# Fitting a nanobody to the surface of ThiS

A protein surface that mixes aromatic, polar and charged groups poses a chemical problem: a binder must cover the nonpolar parts while repaying the polar ones for the water they lose. The target here was such a protein, thiamine biosynthesis protein ThiS from the PVC group of bacteria, and the binder was a 118-residue nanobody. All structures and binding outcomes were computed, and none was measured.

Target sequence: MKIQLNGEEREIENDLTIDSLLKQFHLQVKGVAIELNHQVILPHEWQFVSIREGDAIEIVQFVGGGI

Starting nanobody: QVQLQESGGGLVQPGGSLRLSCIASGRTSSILAAGWFRQVPGKERTFVSGINYRNDATYYVNSVKGRFTISRDRAKNTVYLQMNSLKPEDTAVYYCAASTPDSDELYWGQGTQVTVSS

A model of the two together, with the target as the first chain:
Amino acid sequence: MKIQLNGEEREIENDLTIDSLLKQFHLQVKGVAIELNHQVILPHEWQFVSIREGDAIEIVQFVGGGI
Amino acid sequence: QVQLQESGGGLVQPGGSLRLSCIASGRTSSILAAGWFRQVPGKERTFVSGINYRNDATYYVNSVKGRFTISRDRAKNTVYLQMNSLKPEDTAVYYCAASTPDSDELYWGQGTQVTVSS
């Protein structure tokens, strides 16, 4: 299925959660903020949020919490 | 601490319905999100449906959309999964899960078996 990831179209497998998307791309989960369709999704919610066709996901890494 | 207890599993014919319940106890006011996962023997536990406690937004994997409905009763500290139009592919152990801000790990129930067979 196709999504917008940080403004770029990406093809991903079906039925991913935000948590599994981060793992698939080997992204660090500490110090990261996620927006799904302009709504913030908190880290403790990531495992319960499934990604749909055409979703817009913004991944933002905080300076104090990142690598 | 949060404890979760599932109920409502069983054996049902294809096309049938079941309603799973997950009762939470302990520090239930700290729950941020809850939902259902399922596991088939020899495979990893996979997400089925979730509900966000901040805004009651609901989420489903594509294979259950239109057939399963997640809901909750705030007064009873209970999350439900209404499963309609059940298929043999839905056969699995269903687990309730919840997240809180005090742990990076999910809280899990014991699991309830759902078997869809003629």

Numbering runs sequentially along each chain, without an antibody scheme. In the starting model, binder A33, F37, F47, A97 and L106 surrounded target F48. Binder CDR3 lay against target H44, and CDR2 met target E45 and V49. Each candidate carried substitutions in the current lead, initially the starting nanobody, and was compared with it.

## Around target F48 and H44

The thing to know about A34I+L106Q is that it weakened the predicted interaction. Binder A34 had only grazed target F48, while binder L106 had rested on target Q47 and F48. The candidate could not be placed reliably on the target. A polar glutamine may have covered the aromatic ring less well than leucine.

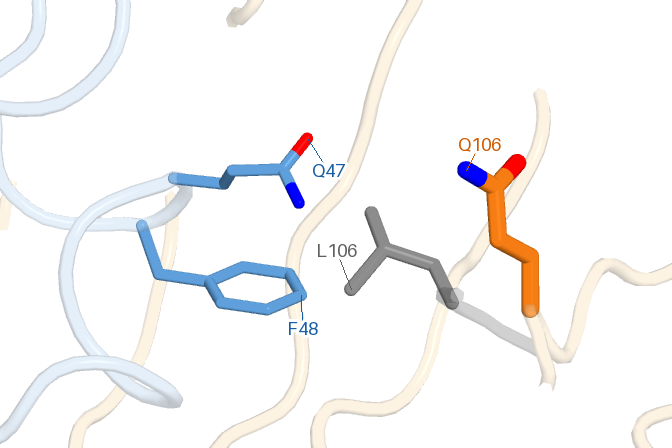
L106Q overlaid on the lead's pose near target Q47 and F48, with the old side chain gray, the new one orange and target residues blue. Throughout, dashed lines are the polar contacts of just the one model drawn; the text goes by what most predictions agree on, which may be fewer bonds.

Introduced into the current lead, L32G+A34S produced a gain in predicted binding and was carried forward. Glycine gave up most of the leucine's contact with target H44, and serine, like alanine, only brushed target F48. Binder P101 now lay against target H44, while binder T100 lost its backbone hydrogen bond to it. These contacts did not readily explain the gain.

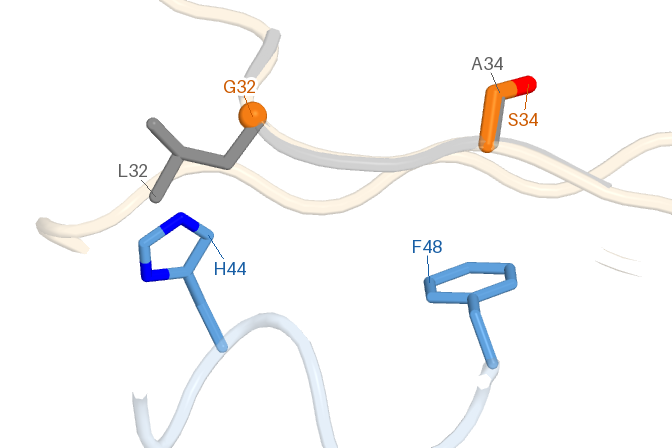
L32G+A34S beside target H44 and F48.

Set against the new lead, S34T+R54K fell far short in predicted binding and had no dependable pose. Binder R54 had formed a salt bridge with target E45, hydrogen-bonded to the backbone of target V40 and leaned on target L42. Lysine keeps the charge but lacks the broad guanidinium group, so it may have been unable to do all three. Threonine, next to target F48, could also have contributed.

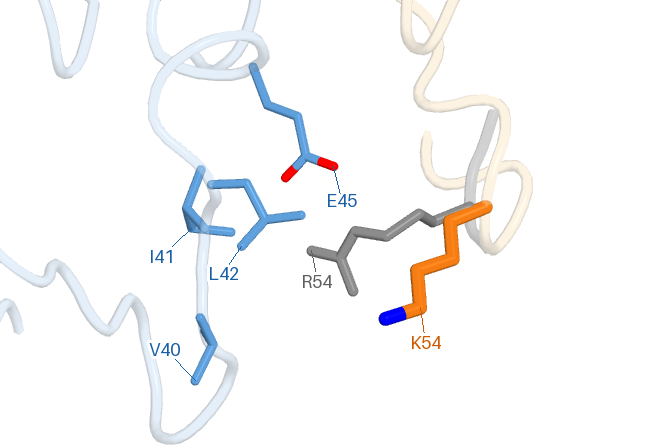
R54K overlaid on the lead's pose near target V40, L42 and E45.

Put simply, G35M+A97W was predicted to make the binder stick far less tightly. Binder G35 had skimmed target F48, and binder A97 had sat against it. No convincing complex formed, plausibly because two bulky side chains took the space that the ring needed.

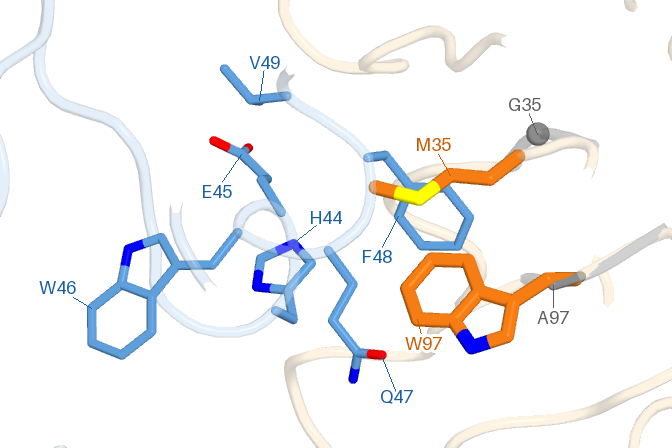
G35M+A97W overlaid on the lead's pose near target H44, E45 and F48.

Introducing N52D+L106A sharply lowered the predicted affinity and left the pose uncertain. Binder N52 had hydrogen-bonded to target E45, and aspartate would put a negative charge beside that carboxylate. Alanine would also withdraw much of the leucine surface from target Q47 and F48. Either could have explained the loss.

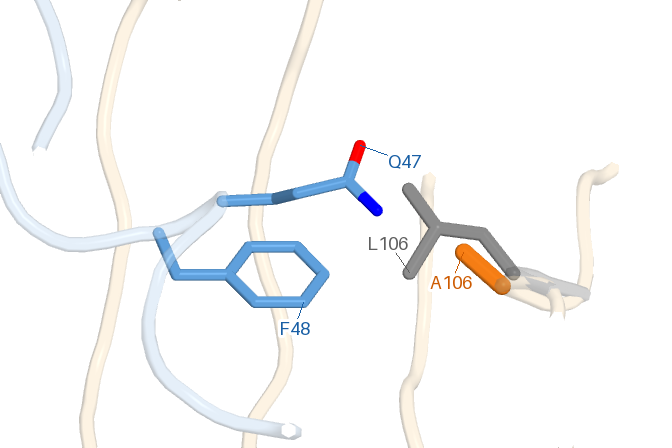
L106A overlaid on the lead's pose near target Q47 and F48.

The pair A33Y+L106Q greatly weakened the modelled interaction, with no reliable placement. The methyl group of binder A33 had fitted against target E45 and F48, where tyrosine probably lacked room. Glutamine again replaced the leucine covering target F48, so the two effects could not be separated.

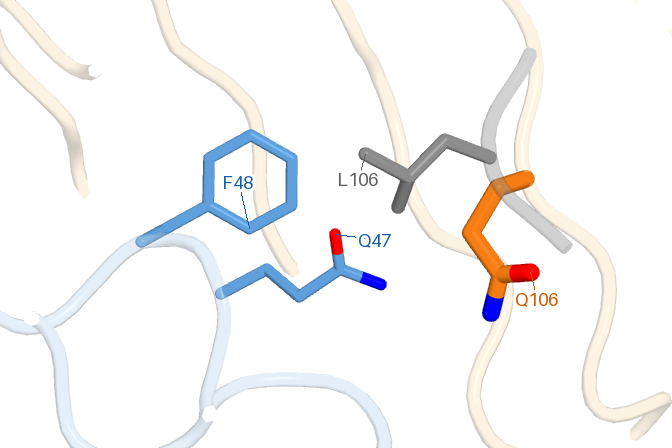
L106Q overlaid on the lead's pose beside target Q47 and F48.

In the current lead, G35A+S99K produced a large loss in predicted binding and no credible pose. Binder S99 had nestled against target H44 and hydrogen-bonded to its backbone. A long, charged lysine may not have fitted there, and even one added methyl at binder position 35 could have crowded target F48.

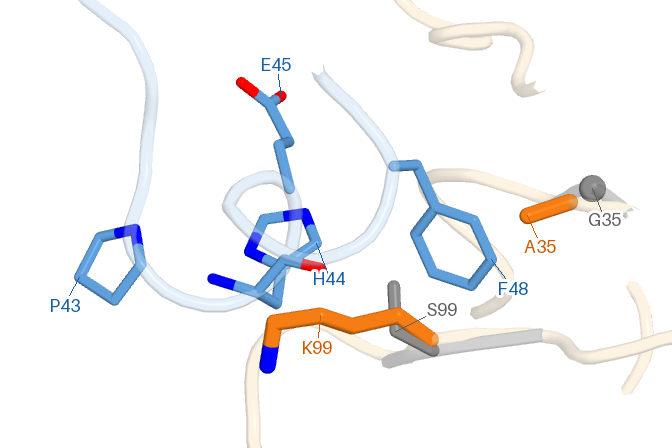
G35A+S99K overlaid on the lead's pose near target H44, E45 and F48.

The candidate A33L+Y59L greatly underperformed the current lead in predicted binding. It also lacked a trustworthy pose. Leucine, like tyrosine before it, may have overfilled the space at binder position 33 beside target E45 and F48. The second substitution removed the aromatic ring that had lain on target V49.

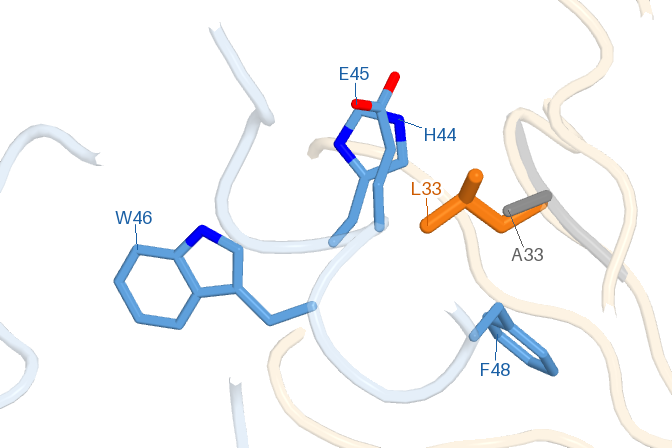
A33L overlaid on the lead's pose near target H44, E45 and F48.

## Along target Q39, E45 and V49

In plain terms, N55I+S99P was predicted to make the binder stick more tightly, and it became the current lead. Binder N55 had made no lasting contact, whereas isoleucine reached target Q39. Proline surrendered the serine's hydrogen bond but touched both target H44 and F48. Binder D104 gained a backbone hydrogen bond to target Q47, and binder P101 left target H44. Added nonpolar contact and a stiffer CDR3 may both have helped.

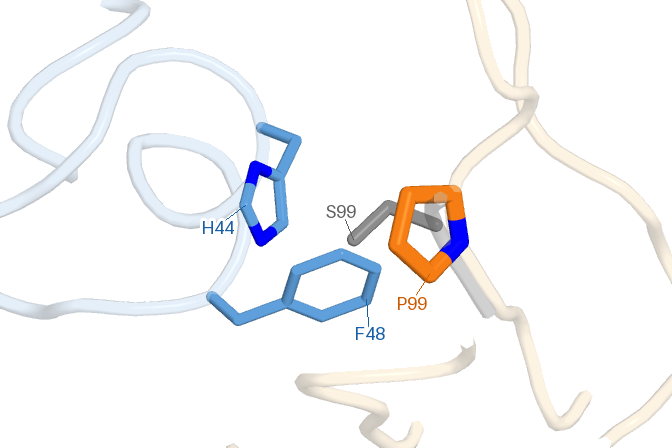
S99P beside target H44 and F48.

Introducing S34R+Y59N lowered the predicted affinity. Arginine still only grazed target F48, and asparagine still touched target V49, so the contacts gave no clear explanation. A small amide may simply have covered the valine less well than tyrosine did. Since arginine retained a pose, bulk at binder position 34 was an unlikely sole cause of the earlier losses.

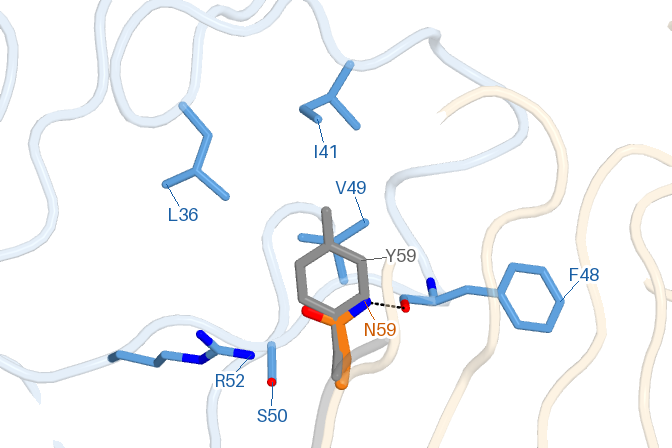
Y59N near target V49, S50 and R52.

What mattered about N52H+Y59N was that it severely weakened the predicted interaction. The asparagine hydrogen bond to target E45 and the tyrosine contact with target V49 gave way to an unresolved pose. Y59N had kept a pose in the previous candidate, which cast suspicion on histidine, perhaps too large for the space beside target E45.

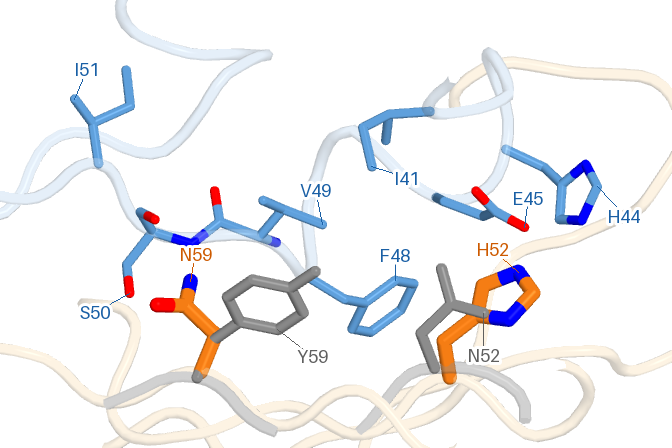
N52H+Y59N overlaid on the lead's pose near target E45, F48 and V49.

Placed in the current lead, Y59E+L106F produced a steep loss in predicted binding, with no dependable complex. Glutamate offered a charge to nonpolar target V49. Phenylalanine kept binder position 106 hydrophobic, but its flat ring may have fitted target Q47 and F48 less well than leucine.

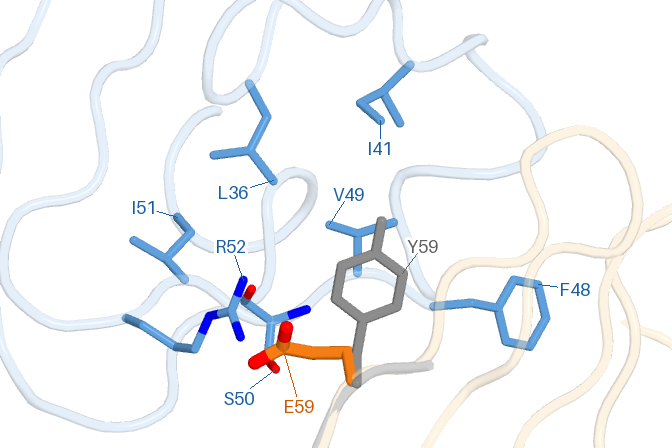
Y59E overlaid on the lead's pose near target V49, S50 and R52.

The candidate N52V+A57Q outperformed the current lead in predicted binding and replaced it. Valine lost the hydrogen bond to target E45 but stayed against that residue, so the bond was evidently dispensable in the model. A compact side chain may have suited the glutamate's methylene groups. Binder position 57 made no lasting contact before or after, although an indirect effect remained possible.

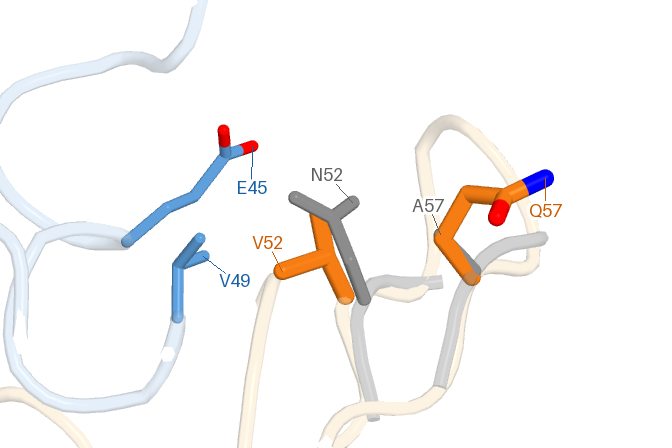
N52V+A57Q near target E45 and V49.

Simply stated, I55V+Y59R was predicted to make the binder stick less tightly. Valine still touched target Q39. Arginine kept contact with target V49, reached target S50 and R52, hydrogen-bonded to the S50 backbone and formed a salt bridge with target D55. It also brought positive charge close to target R52. That repulsion, the cost of desolvation or the shorter valine may have outweighed the new bonds.

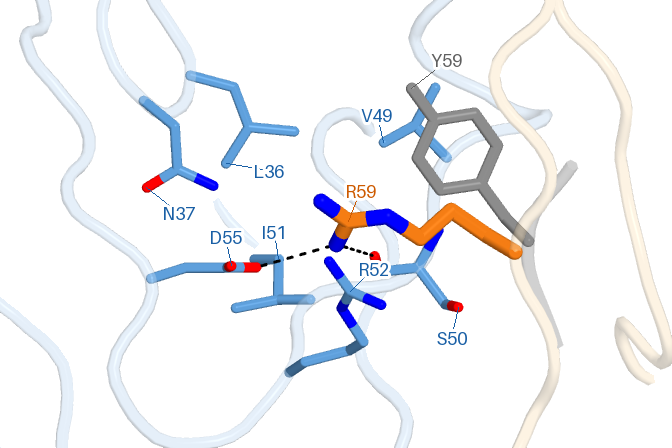
Y59R near target V49, S50, R52 and D55.

## The loops over target H44, E45 and F48

Introducing G32L+P99S, which restored two starting residues, kept the predicted affinity about the same, and the lead was retained. Leucine again rested on target H44. Serine regained its hydrogen bond to that residue's backbone but lacked the proline's contact with target F48. Binder T100 and S103 gained backbone hydrogen bonds to target H44, while binder D104 lost a salt bridge with target K23 and its bond to target Q47. The two arrangements appeared to be comparable solutions.

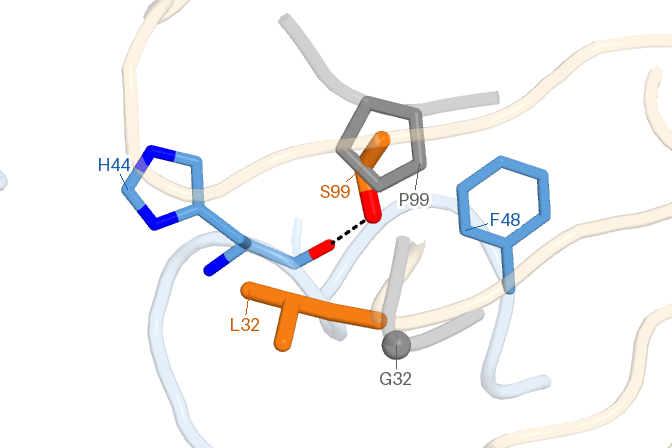
G32L+P99S beside target H44 and F48.

The main point about G50P+Y59W was that it greatly weakened the predicted interaction, leaving no reliable pose. Binder G50 had lain at the edge of target F48, where proline could have strained the backbone or crowded the ring. Tryptophan remained aromatic but may have been the wrong shape for the tyrosine's place on target V49.

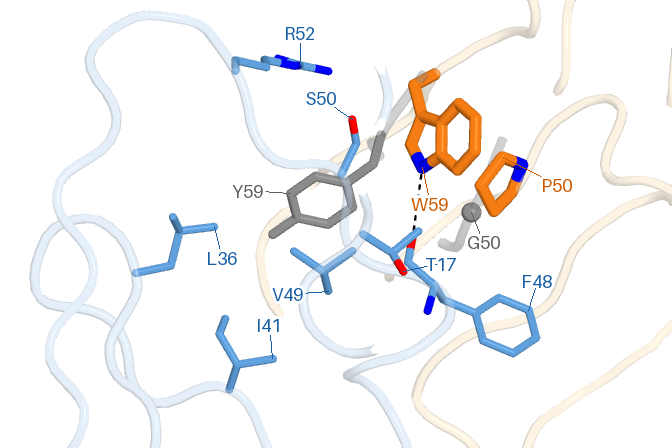
G50P+Y59W overlaid on the lead's pose near target F48, V49 and S50.

Built into the current lead, G50N+V52I produced a large loss in predicted binding, and the pose was again uncertain. Asparagine added a side chain next to target F48, and isoleucine added a carbon against target E45. Both spaces may have been tight, although neither substitution was tested alone.

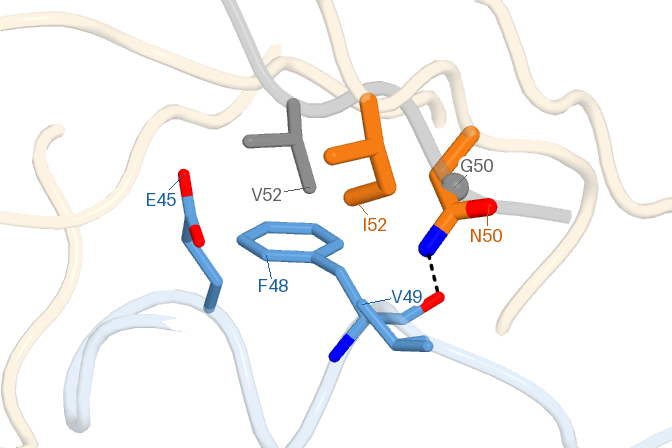
G50N+V52I overlaid on the lead's pose near target E45, F48 and V49.

## The whole interface

The best design carried L32G+A34S+N52V+N55I+A57Q+S99P. Its predicted binding was far better than that of the starting nanobody, and its interface was modelled with confidence.

Final nanobody: QVQLQESGGGLVQPGGSLRLSCIASGRTSSIGASGWFRQVPGKERTFVSGIVYRIDQTYYVNSVKGRFTISRDRAKNTVYLQMNSLKPEDTAVYYCAAPTPDSDELYWGQGTQVTVSS

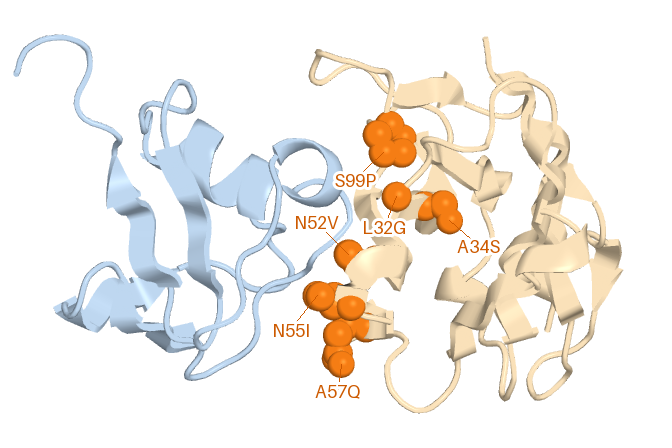
The final complex, with the target pale blue, the binder pale orange and side chains that differ from the start as orange spheres.

Because substitutions came in pairs, preferences at single positions remained inferences. The predictions favored a close nonpolar enclosure for target F48, built from binder A33, F37, F47, A97 and L106, with glycines at binder positions 35 and 50. Beside target H44, either proline or serine served at binder position 99, depending perhaps on its neighbors.

At target E45, they favored binder R54 for the salt bridge and a compact, uncharged residue such as valine at position 52. Binder I55 suited target Q39, and binder Y59 suited target V49. Backbone hydrogen bonds from binder Y60 to target S50 and from binder N62 to target D15 persisted, though those framework positions were never varied.

The predictions argued against enlarging binder positions 33, 35, 50 or 97, placing an acidic or larger residue at 52, and replacing R54, Y59 or L106. Overall, they favored a snug fit around the target's aromatic ring over the mere addition of polar bonds.